# Editing a minibinder against an OmpA family protein

The target is an OmpA family protein from Xylanimonas allomyrinae, or possibly one domain of it: MPSRSFPSASLASYTVSGSGDVEELRGDDVTSYATSGDVLFGSNEDTLRPEAATALQAILDQAAAGPSTRFRVEGHTDDVDTPEYNLDLSQRRAQAVADWLAGQGVDPSRITVTGYGLTHPRADNTTAEGRALNRRVVITVTE

The starting design is a 72-residue minibinder: SLTIARREAFLVTIDGIELEVDLFRYKDGTSHINVRDLNTGKYKFLPGLKIKNEEDLLAAAVEAFDKIEAQQ

Here is the predicted structure of the unmutated complex.
């Protein structure tokens, strides 16, 4: 790596859309959407609930996708099951979201899918509130 | 037990790289950050912090960024 230049840093606020089920952090060329896993799926399920379409459609509409737009879909769980089980579940959940996006016209070659299982907690798994925050699908949209 | 007092999210740009920074403040006065590179998905969790102001937050984000860059 070349020597590091001095960092420049900026802060942005986040927004919460709808009932608070989707969190958006918008930058210049990239926007991150964190969507509650409980809104998208039933317990231990990888089939999207009917209610999931509202949250996902809002994301797709806000993304205003063009021909160069790419989607990274990342699945996450809490720590209530084995690491192996959670890795598989998170991957299947992220794939279900990606399949939904493709069904709405997003070119599948512009969608990447990753399941992280329990390995990328955003909050403390020892509390119910933290576990709920960890059960999520993150959709990152880049231009 | 760690009870969340406040949660904030920030976009922090370091060397042209956009990072999502989740800041969790606990009632016991400690904090953690969760930092994710928005383009690569690389990730770092830094617990046990004392974040009093923007300067502390940016310093913690830089520390996490350095550790993300070390993930080759």
């Amino acid at each position: 790596m070349p020597s590091r230049s001095f960092p420049s840093a900026s802060l942005a606020s986040y927004t919460v859309s709808g009932s608070g089920d989707v969190e958006e952090l918008r930058g210049d060329d990239v926007t991150s959407y964190a969507t509650s896993g409980d809104v998208l799926f039933g317990s231990n399920e990888d089939t999207l609930r009917p209610e999931a379409a509202t949250a996902l459609q809002a994301i797709l509409d806000q993304a205003a996708a063009g021909p160069s737009t790419r989607f990274r879909v990342e699945g996450h769980t809490d720590d209530v099951d084995t690491p192996e089980y959670n890795l598989d579940l998170s991957q299947r959940r992220a794939q279900a979201v990606a399949d939904w996006l493709a069904g709405q016209g997003v070119d599948p070659s512009r969608i990447t899918v990753t399941g992280y299982g329990l390995t990328h907690p955003r909050a403390d798994n020892t509390t119910a509130e933290g576990r709920a925050l960890n059960r999520r699908v993150v959709i990152t949209v880049t231009e | 037990s760690l009870t969340i007092a406040r949660r904030e999210a920030f976009l922090v740009t370091i060397d042209g790289i956009e990072l999502e920074v989740d800041l969790f403040r606990y009632k016991d006065g400690t904090s953690h950050i969760n930092v994710r590179d928005l383009n690569t998905g690389k990730y770092k969790f830094l617990p046990g912090l004392k974040i009093k102001n923007e300067e502390d937050l940016l310093a913690a984000a830089v520390e996490a960024f350095d550790k993300i860059e070390a993930q080759q």

The binder lays a four-stranded sheet across the site. Its first strand and its helix meet the target's N-terminal loop, from Arg4 to Tyr14. Other side chains of the sheet reach the target strands bearing Leu25, Val30, Ser32, Glu74 and Thr140, and the target loop from His120 to Asp124.

All structures and effects described here come from computation, not from experiment. Each design makes one edit to the baseline, the best binder up to that point.

## Design 1: Ile4 to Met

Ile4, in a binder loop, rests against target Glu129. Changing it to Met is predicted to weaken binding. The variant cannot be placed reliably on the target, so the cause is uncertain, though a branched, less flexible side chain may suit this loop better.

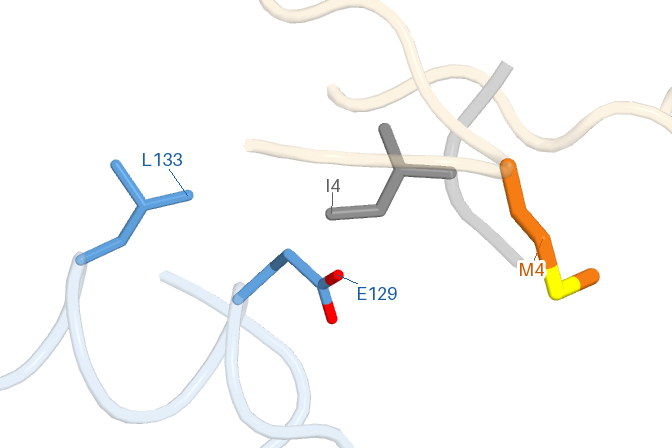
Ile4 to Met, with the old side chain in gray, the new one in orange, and target Glu129 and Leu133 in blue. Throughout, dashed lines are the polar contacts of just the one model drawn; the discussion ignores those that don't recur across predictions.

## Design 2: Arg36 to Asn

Arg36, on the binder's third strand, hydrogen-bonds to target Ser32 and Thr140 and forms a salt bridge with Glu74. With Asn here, the design ranks lower. No dependable model of the complex emerges, but Asn is short and neutral and probably cannot supply the reach or charge that those interactions require.

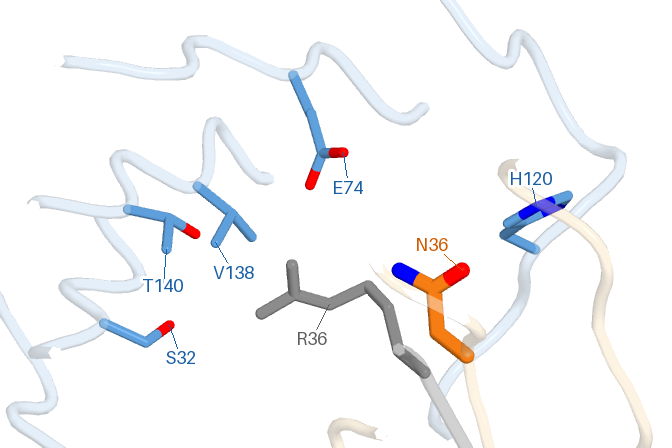
Arg36 to Asn, with target Ser32, Glu74 and Thr140.

## Design 3: Phe24 to Ala

From the second strand, Phe24 lies against target Arg122, Ala123 and Leu133. Trimming it to Ala is predicted to be very harmful. The binding orientation becomes uncertain, plausibly because a methyl group cannot fill the space that the ring occupies between the target's loop and helix.

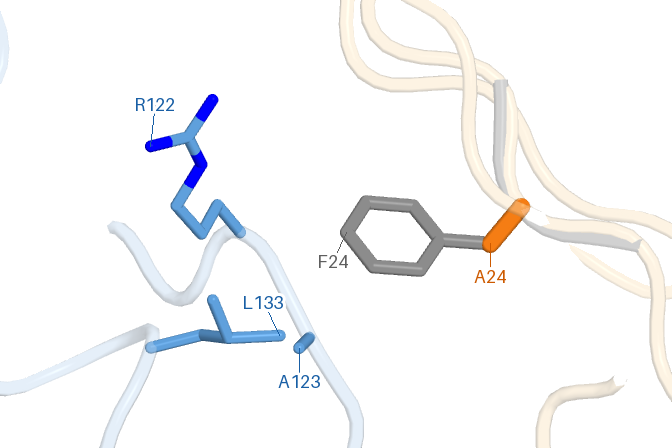
Phe24 to Ala, overlaid on the baseline pose, with target Arg122, Ala123 and Leu133.

## Design 4: Tyr26 to Asn

Tyr26, further along the same strand, only grazes target Asp124. The Asn variant is expected to be a weaker binder, and it has no well-defined placement. So slight a contact hardly explains the loss. Tyr may instead support the binder's sheet, since it favors strands more than Asn does.

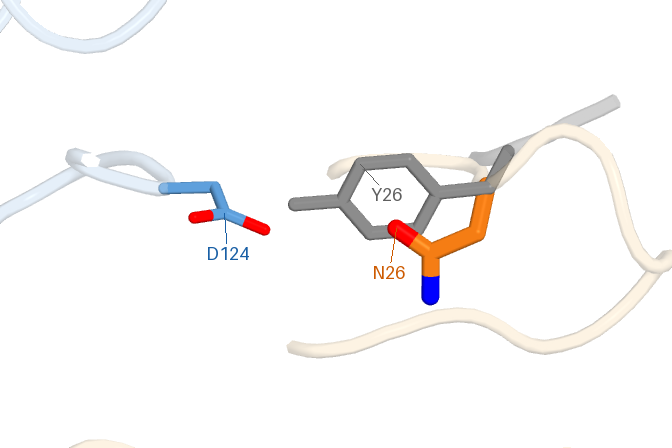
Tyr26 to Asn, overlaid on the baseline pose, with target Asp124.

## Design 5: Tyr43 to Met

On the fourth strand, Tyr43 contacts target His120 and Pro121 and hydrogen-bonds to the Pro121 backbone. The edit to Met is predicted to be harmless, but it offers no gain and is not kept.

Met still touches His120 while losing Pro121, and backbone pairing with target Ala12 shifts from binder Leu11 to binder Ala9. The tyrosine's hydrogen bond appears dispensable when some packing remains.

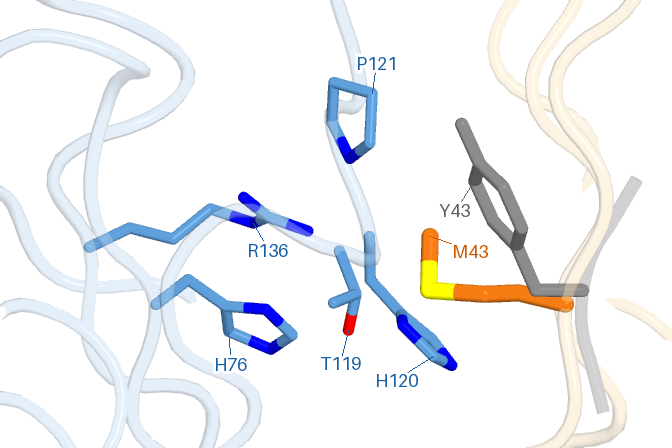
Tyr43 to Met, with target Thr119, His120 and Pro121.

## Design 6: Phe65 to Leu

Phe65, in the binder's helix, leans on target Arg4. Leu in its place is expected to reduce affinity. It still touches Arg4, and new contacts appear elsewhere, including a hydrogen bond from binder Asp15 to the backbone of target Ser8. The contacts therefore do not explain the result; perhaps the larger ring helps seat the helix against the binder's sheet.

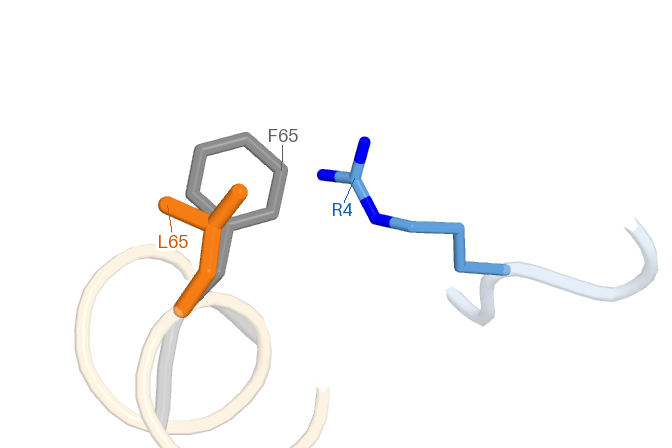
Phe65 to Leu, with target Arg4.

## Design 7: Asp66 to Glu

The next helix residue, Asp66, forms a salt bridge with target Arg4. Lengthening it to Glu leaves the rank about the same, and the baseline stands. The bridge persists, while binder Phe65 loses touch with Arg4 and binder Asn34 gains a hydrogen bond to the backbone of target Arg122. A flexible arginine can presumably pair with either acid.

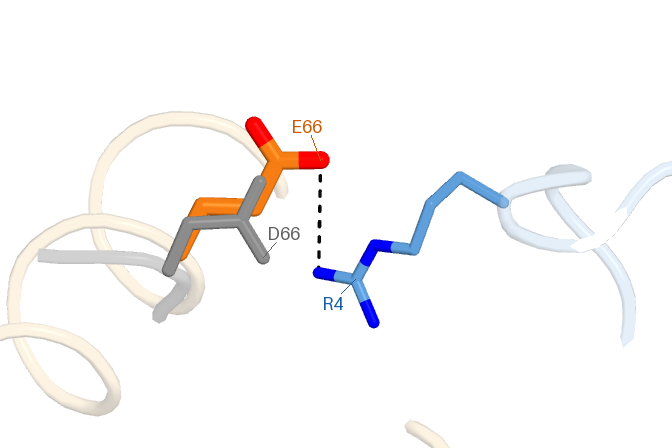
Asp66 to Glu, with target Arg4.

## Design 8: Phe10 to Thr

Phe10, on the first strand, sits against target Leu11. Replacing it with Thr is predicted to be harmful.

Thr keeps that contact and adds a hydrogen bond to the backbone of target Ala12. Although binder Ala9 now touches target Leu25, binder Arg7, Leu57 and Val62 lose their packing with target Leu133, Leu11 and Pro7, respectively. The small side chain may let the interface shift, at a cost that the new bond does not repay.

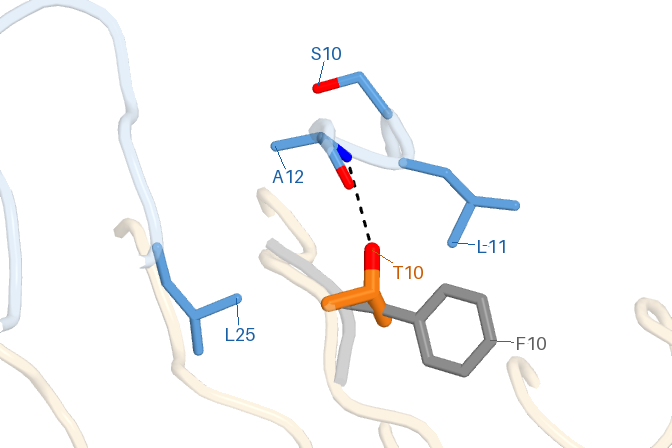
Phe10 to Thr, with target Ser10, Leu11, Ala12 and Leu25.

## Design 9: Glu18 to Asn

Glu18, on the second strand, touches target Val30. The edit to Asn is predicted to strengthen binding greatly, and this design becomes the baseline.

Asn retains the Val30 contact. Binder Asn34 gains a hydrogen bond to the backbone of target Arg122, and binder Val62 moves from target Pro7 to Phe6. The likely reason for the gain is electrostatic: target Asp28 and Asp29 lie nearby, so a neutral amide would relieve repulsion while preserving the packing.

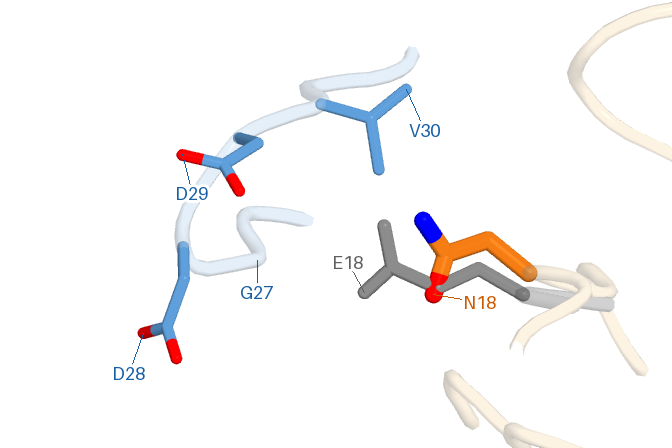
Glu18 to Asn, with target Gly27, Asp28, Asp29 and Val30.

## Design 10: Ile4 to Met

In the baseline carrying Asn18, Ile4 still lies against target Glu129, and Met is tried again. The design ranks lower. This time the complex can be modelled, and Met touches Glu129 just as Ile does. The contacts offer no explanation, but the same result in two backgrounds suggests a preference for the shape of Ile.

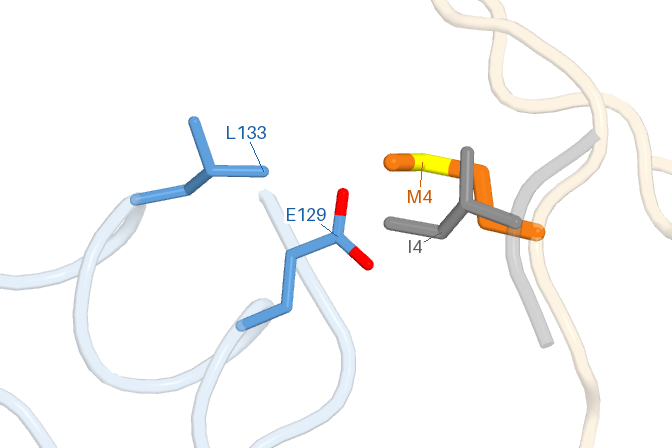
Ile4 to Met, with target Glu129 and Leu133.

## Design 11: Phe10 to Gln

Phe10, still in contact with target Leu11, now changes to Gln. Predicted binding is essentially unchanged, so Phe stays. Gln also rests on target Leu11, with no contacts altered elsewhere. An aromatic ring thus seems unnecessary. The longer Gln may cover the leucine in a way that short, branched Thr cannot, although the two edits start from different baselines.

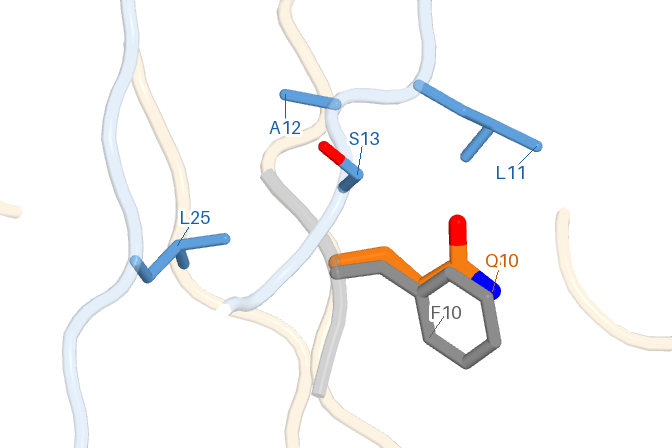
Phe10 to Gln, with target Leu11, Ala12, Ser13 and Leu25.

## Design 12: Phe65 to Met

In the present baseline, helix residue Phe65 makes no consistent contact with the target. The Met variant is expected to be a much weaker binder. Met has no steady partner either, so the contacts cannot account for the drop. Since Leu also fares worse, a reasonable inference is that the ring maintains the binder's own shape.

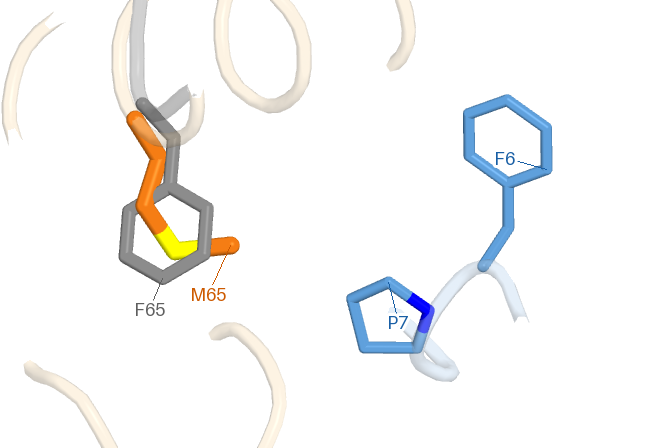
Phe65 to Met, with target Phe6 and Pro7.

## Design 13: Asp22 to Glu

Asp22, in the middle of the second strand, makes a salt bridge with target Arg122. Extending it to Glu is expected to enhance affinity substantially, and the edit joins Asn18 in the baseline.

Glu keeps the bridge and adds a hydrogen bond to target Tyr14, while binder Ile14 and Val62 settle against target Pro7. The extra methylene probably lets the carboxylate reach both Arg122 and Tyr14, which seems to outweigh its closeness to the negative charge of target Glu23.

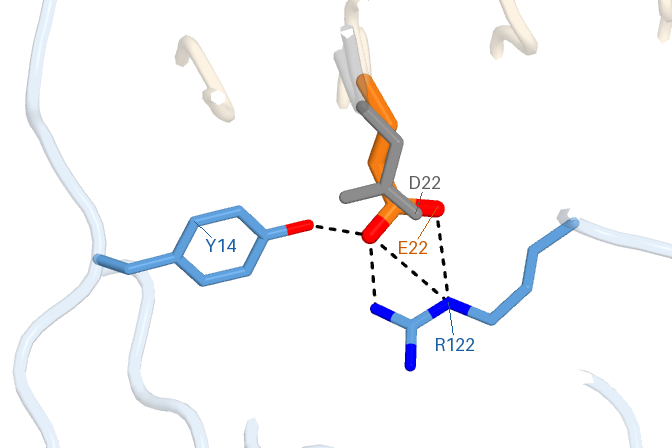
Asp22 to Glu, with target Tyr14 and Arg122.

## Design 14: His32 to Tyr

His32, on the third strand, hydrogen-bonds to the backbone of target Arg122. Introducing Tyr is predicted to weaken binding sharply. The variant yields no trustworthy pose. A backbone partner has little freedom to adjust, so the longer Tyr probably misses the bond and may crowd the target loop.

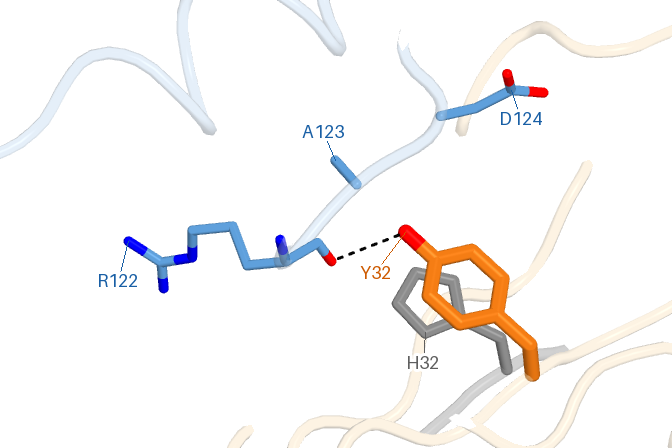
His32 to Tyr, with target Arg122, Ala123 and Asp124.

## Design 15: Arg36 to Tyr

Arg36, which still links target Ser32, Glu74 and Thr140, is exchanged for Tyr. This design ranks far lower than the baseline.

Tyr makes none of those interactions and merely brushes target His120. Binder Leu38 loses target Thr140 and binder Val62 loses target Pro7, though binder Phe45 gains target Ala123. With both a small amide and a large ring disfavored, the site appears to call for arginine's charge and hydrogen-bond donors.

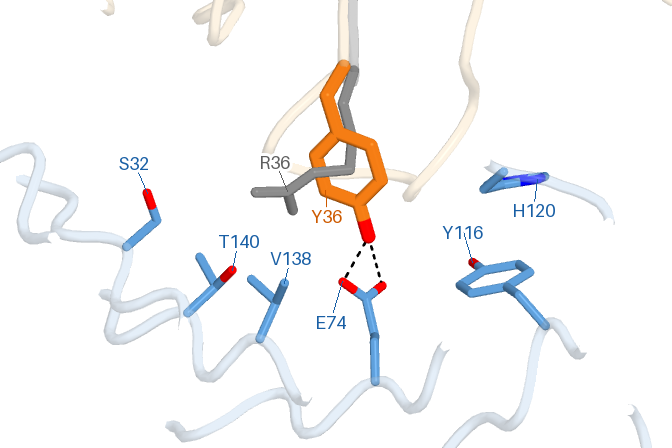
Arg36 to Tyr, with target Ser32, Glu74, His120 and Thr140.

## Design 16: Glu8 to Arg

Glu8, on the first strand, has only a glancing contact with target Tyr14. Reversing its charge with Arg is predicted to be harmless, though not helpful, and Glu is retained. Arg is just as loosely engaged with Tyr14, which suggests that charge matters little at this position.

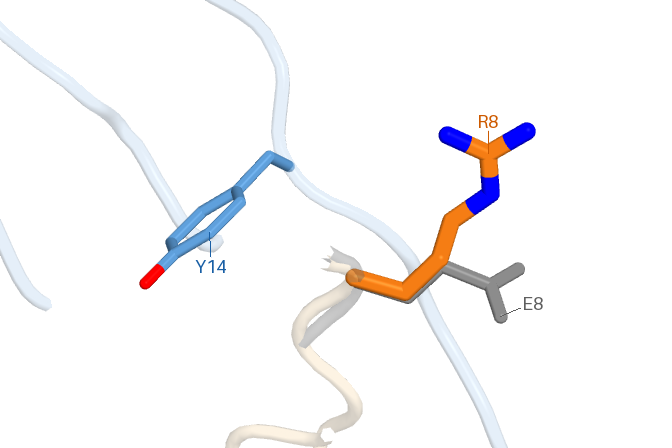
Glu8 to Arg, with target Tyr14.

## Design 17: Glu20 to Ile

Glu20, on the second strand, lies against target Leu25 and hydrogen-bonds to target Ser32. The edit to Ile is expected to reduce affinity and is not adopted.

Ile keeps the Leu25 contact but cannot bond to Ser32, and binder Asn18 parts from target Val30. New contacts form elsewhere, with target Ala9, Ala12 and Pro121. Glu probably fits better because its stem can pack while its tip accepts a hydrogen bond.

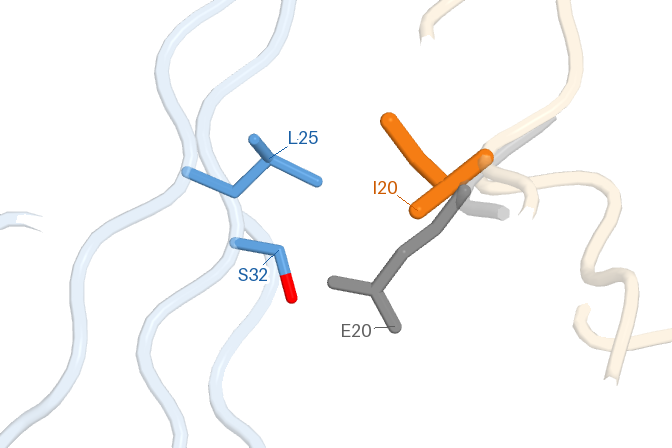
Glu20 to Ile, with target Leu25 and Ser32.

## The final design

The best binder is design 13, which carries Glu18 to Asn and Asp22 to Glu. It ranks far higher than the starting design, and its interface is predicted with confidence.

Its sequence is: SLTIARREAFLVTIDGINLEVELFRYKDGTSHINVRDLNTGKYKFLPGLKIKNEEDLLAAAVEAFDKIEAQQ

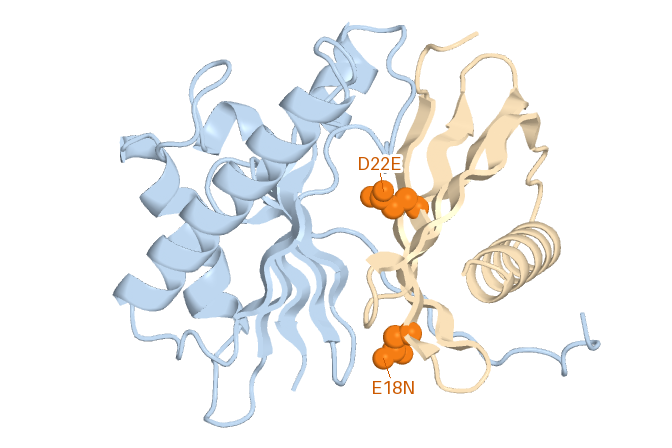
The final complex, with the target in pale blue, the binder in pale orange, and binder Asn18 and Glu22 as orange spheres.

## What this target wants from a binder

The predictions place the heart of the interface on the binder's second and third strands. Around target Arg122, they favor a large hydrophobic side chain at binder position 24, as Phe provides, a compact hydrogen-bonding His at 32, and Glu at 22, an acid long enough to reach target Tyr14 as well. Against the target's strands, they favor Arg at 36 for Ser32, Glu74 and Thr140, and Glu at 20 for Leu25 and Ser32. At 18, near target Asp28 and Asp29, neutral Asn is preferred.

Further out, the predictions favor keeping binder Ile4, Tyr26 and Phe65, possibly for their roles in the binder's own structure. They allow more freedom elsewhere, accepting Glu or Arg at 8, Phe or Gln at 10, Tyr or Met at 43, and either acid at 66 opposite target Arg4.

The choices predicted to be unfavorable are acidic Glu at 18, short Thr at 10, a much smaller side chain at 24, bulky Tyr at 32, Leu or Met in place of the ring at 65, and replacements that give up the polar contacts at 20 or 36.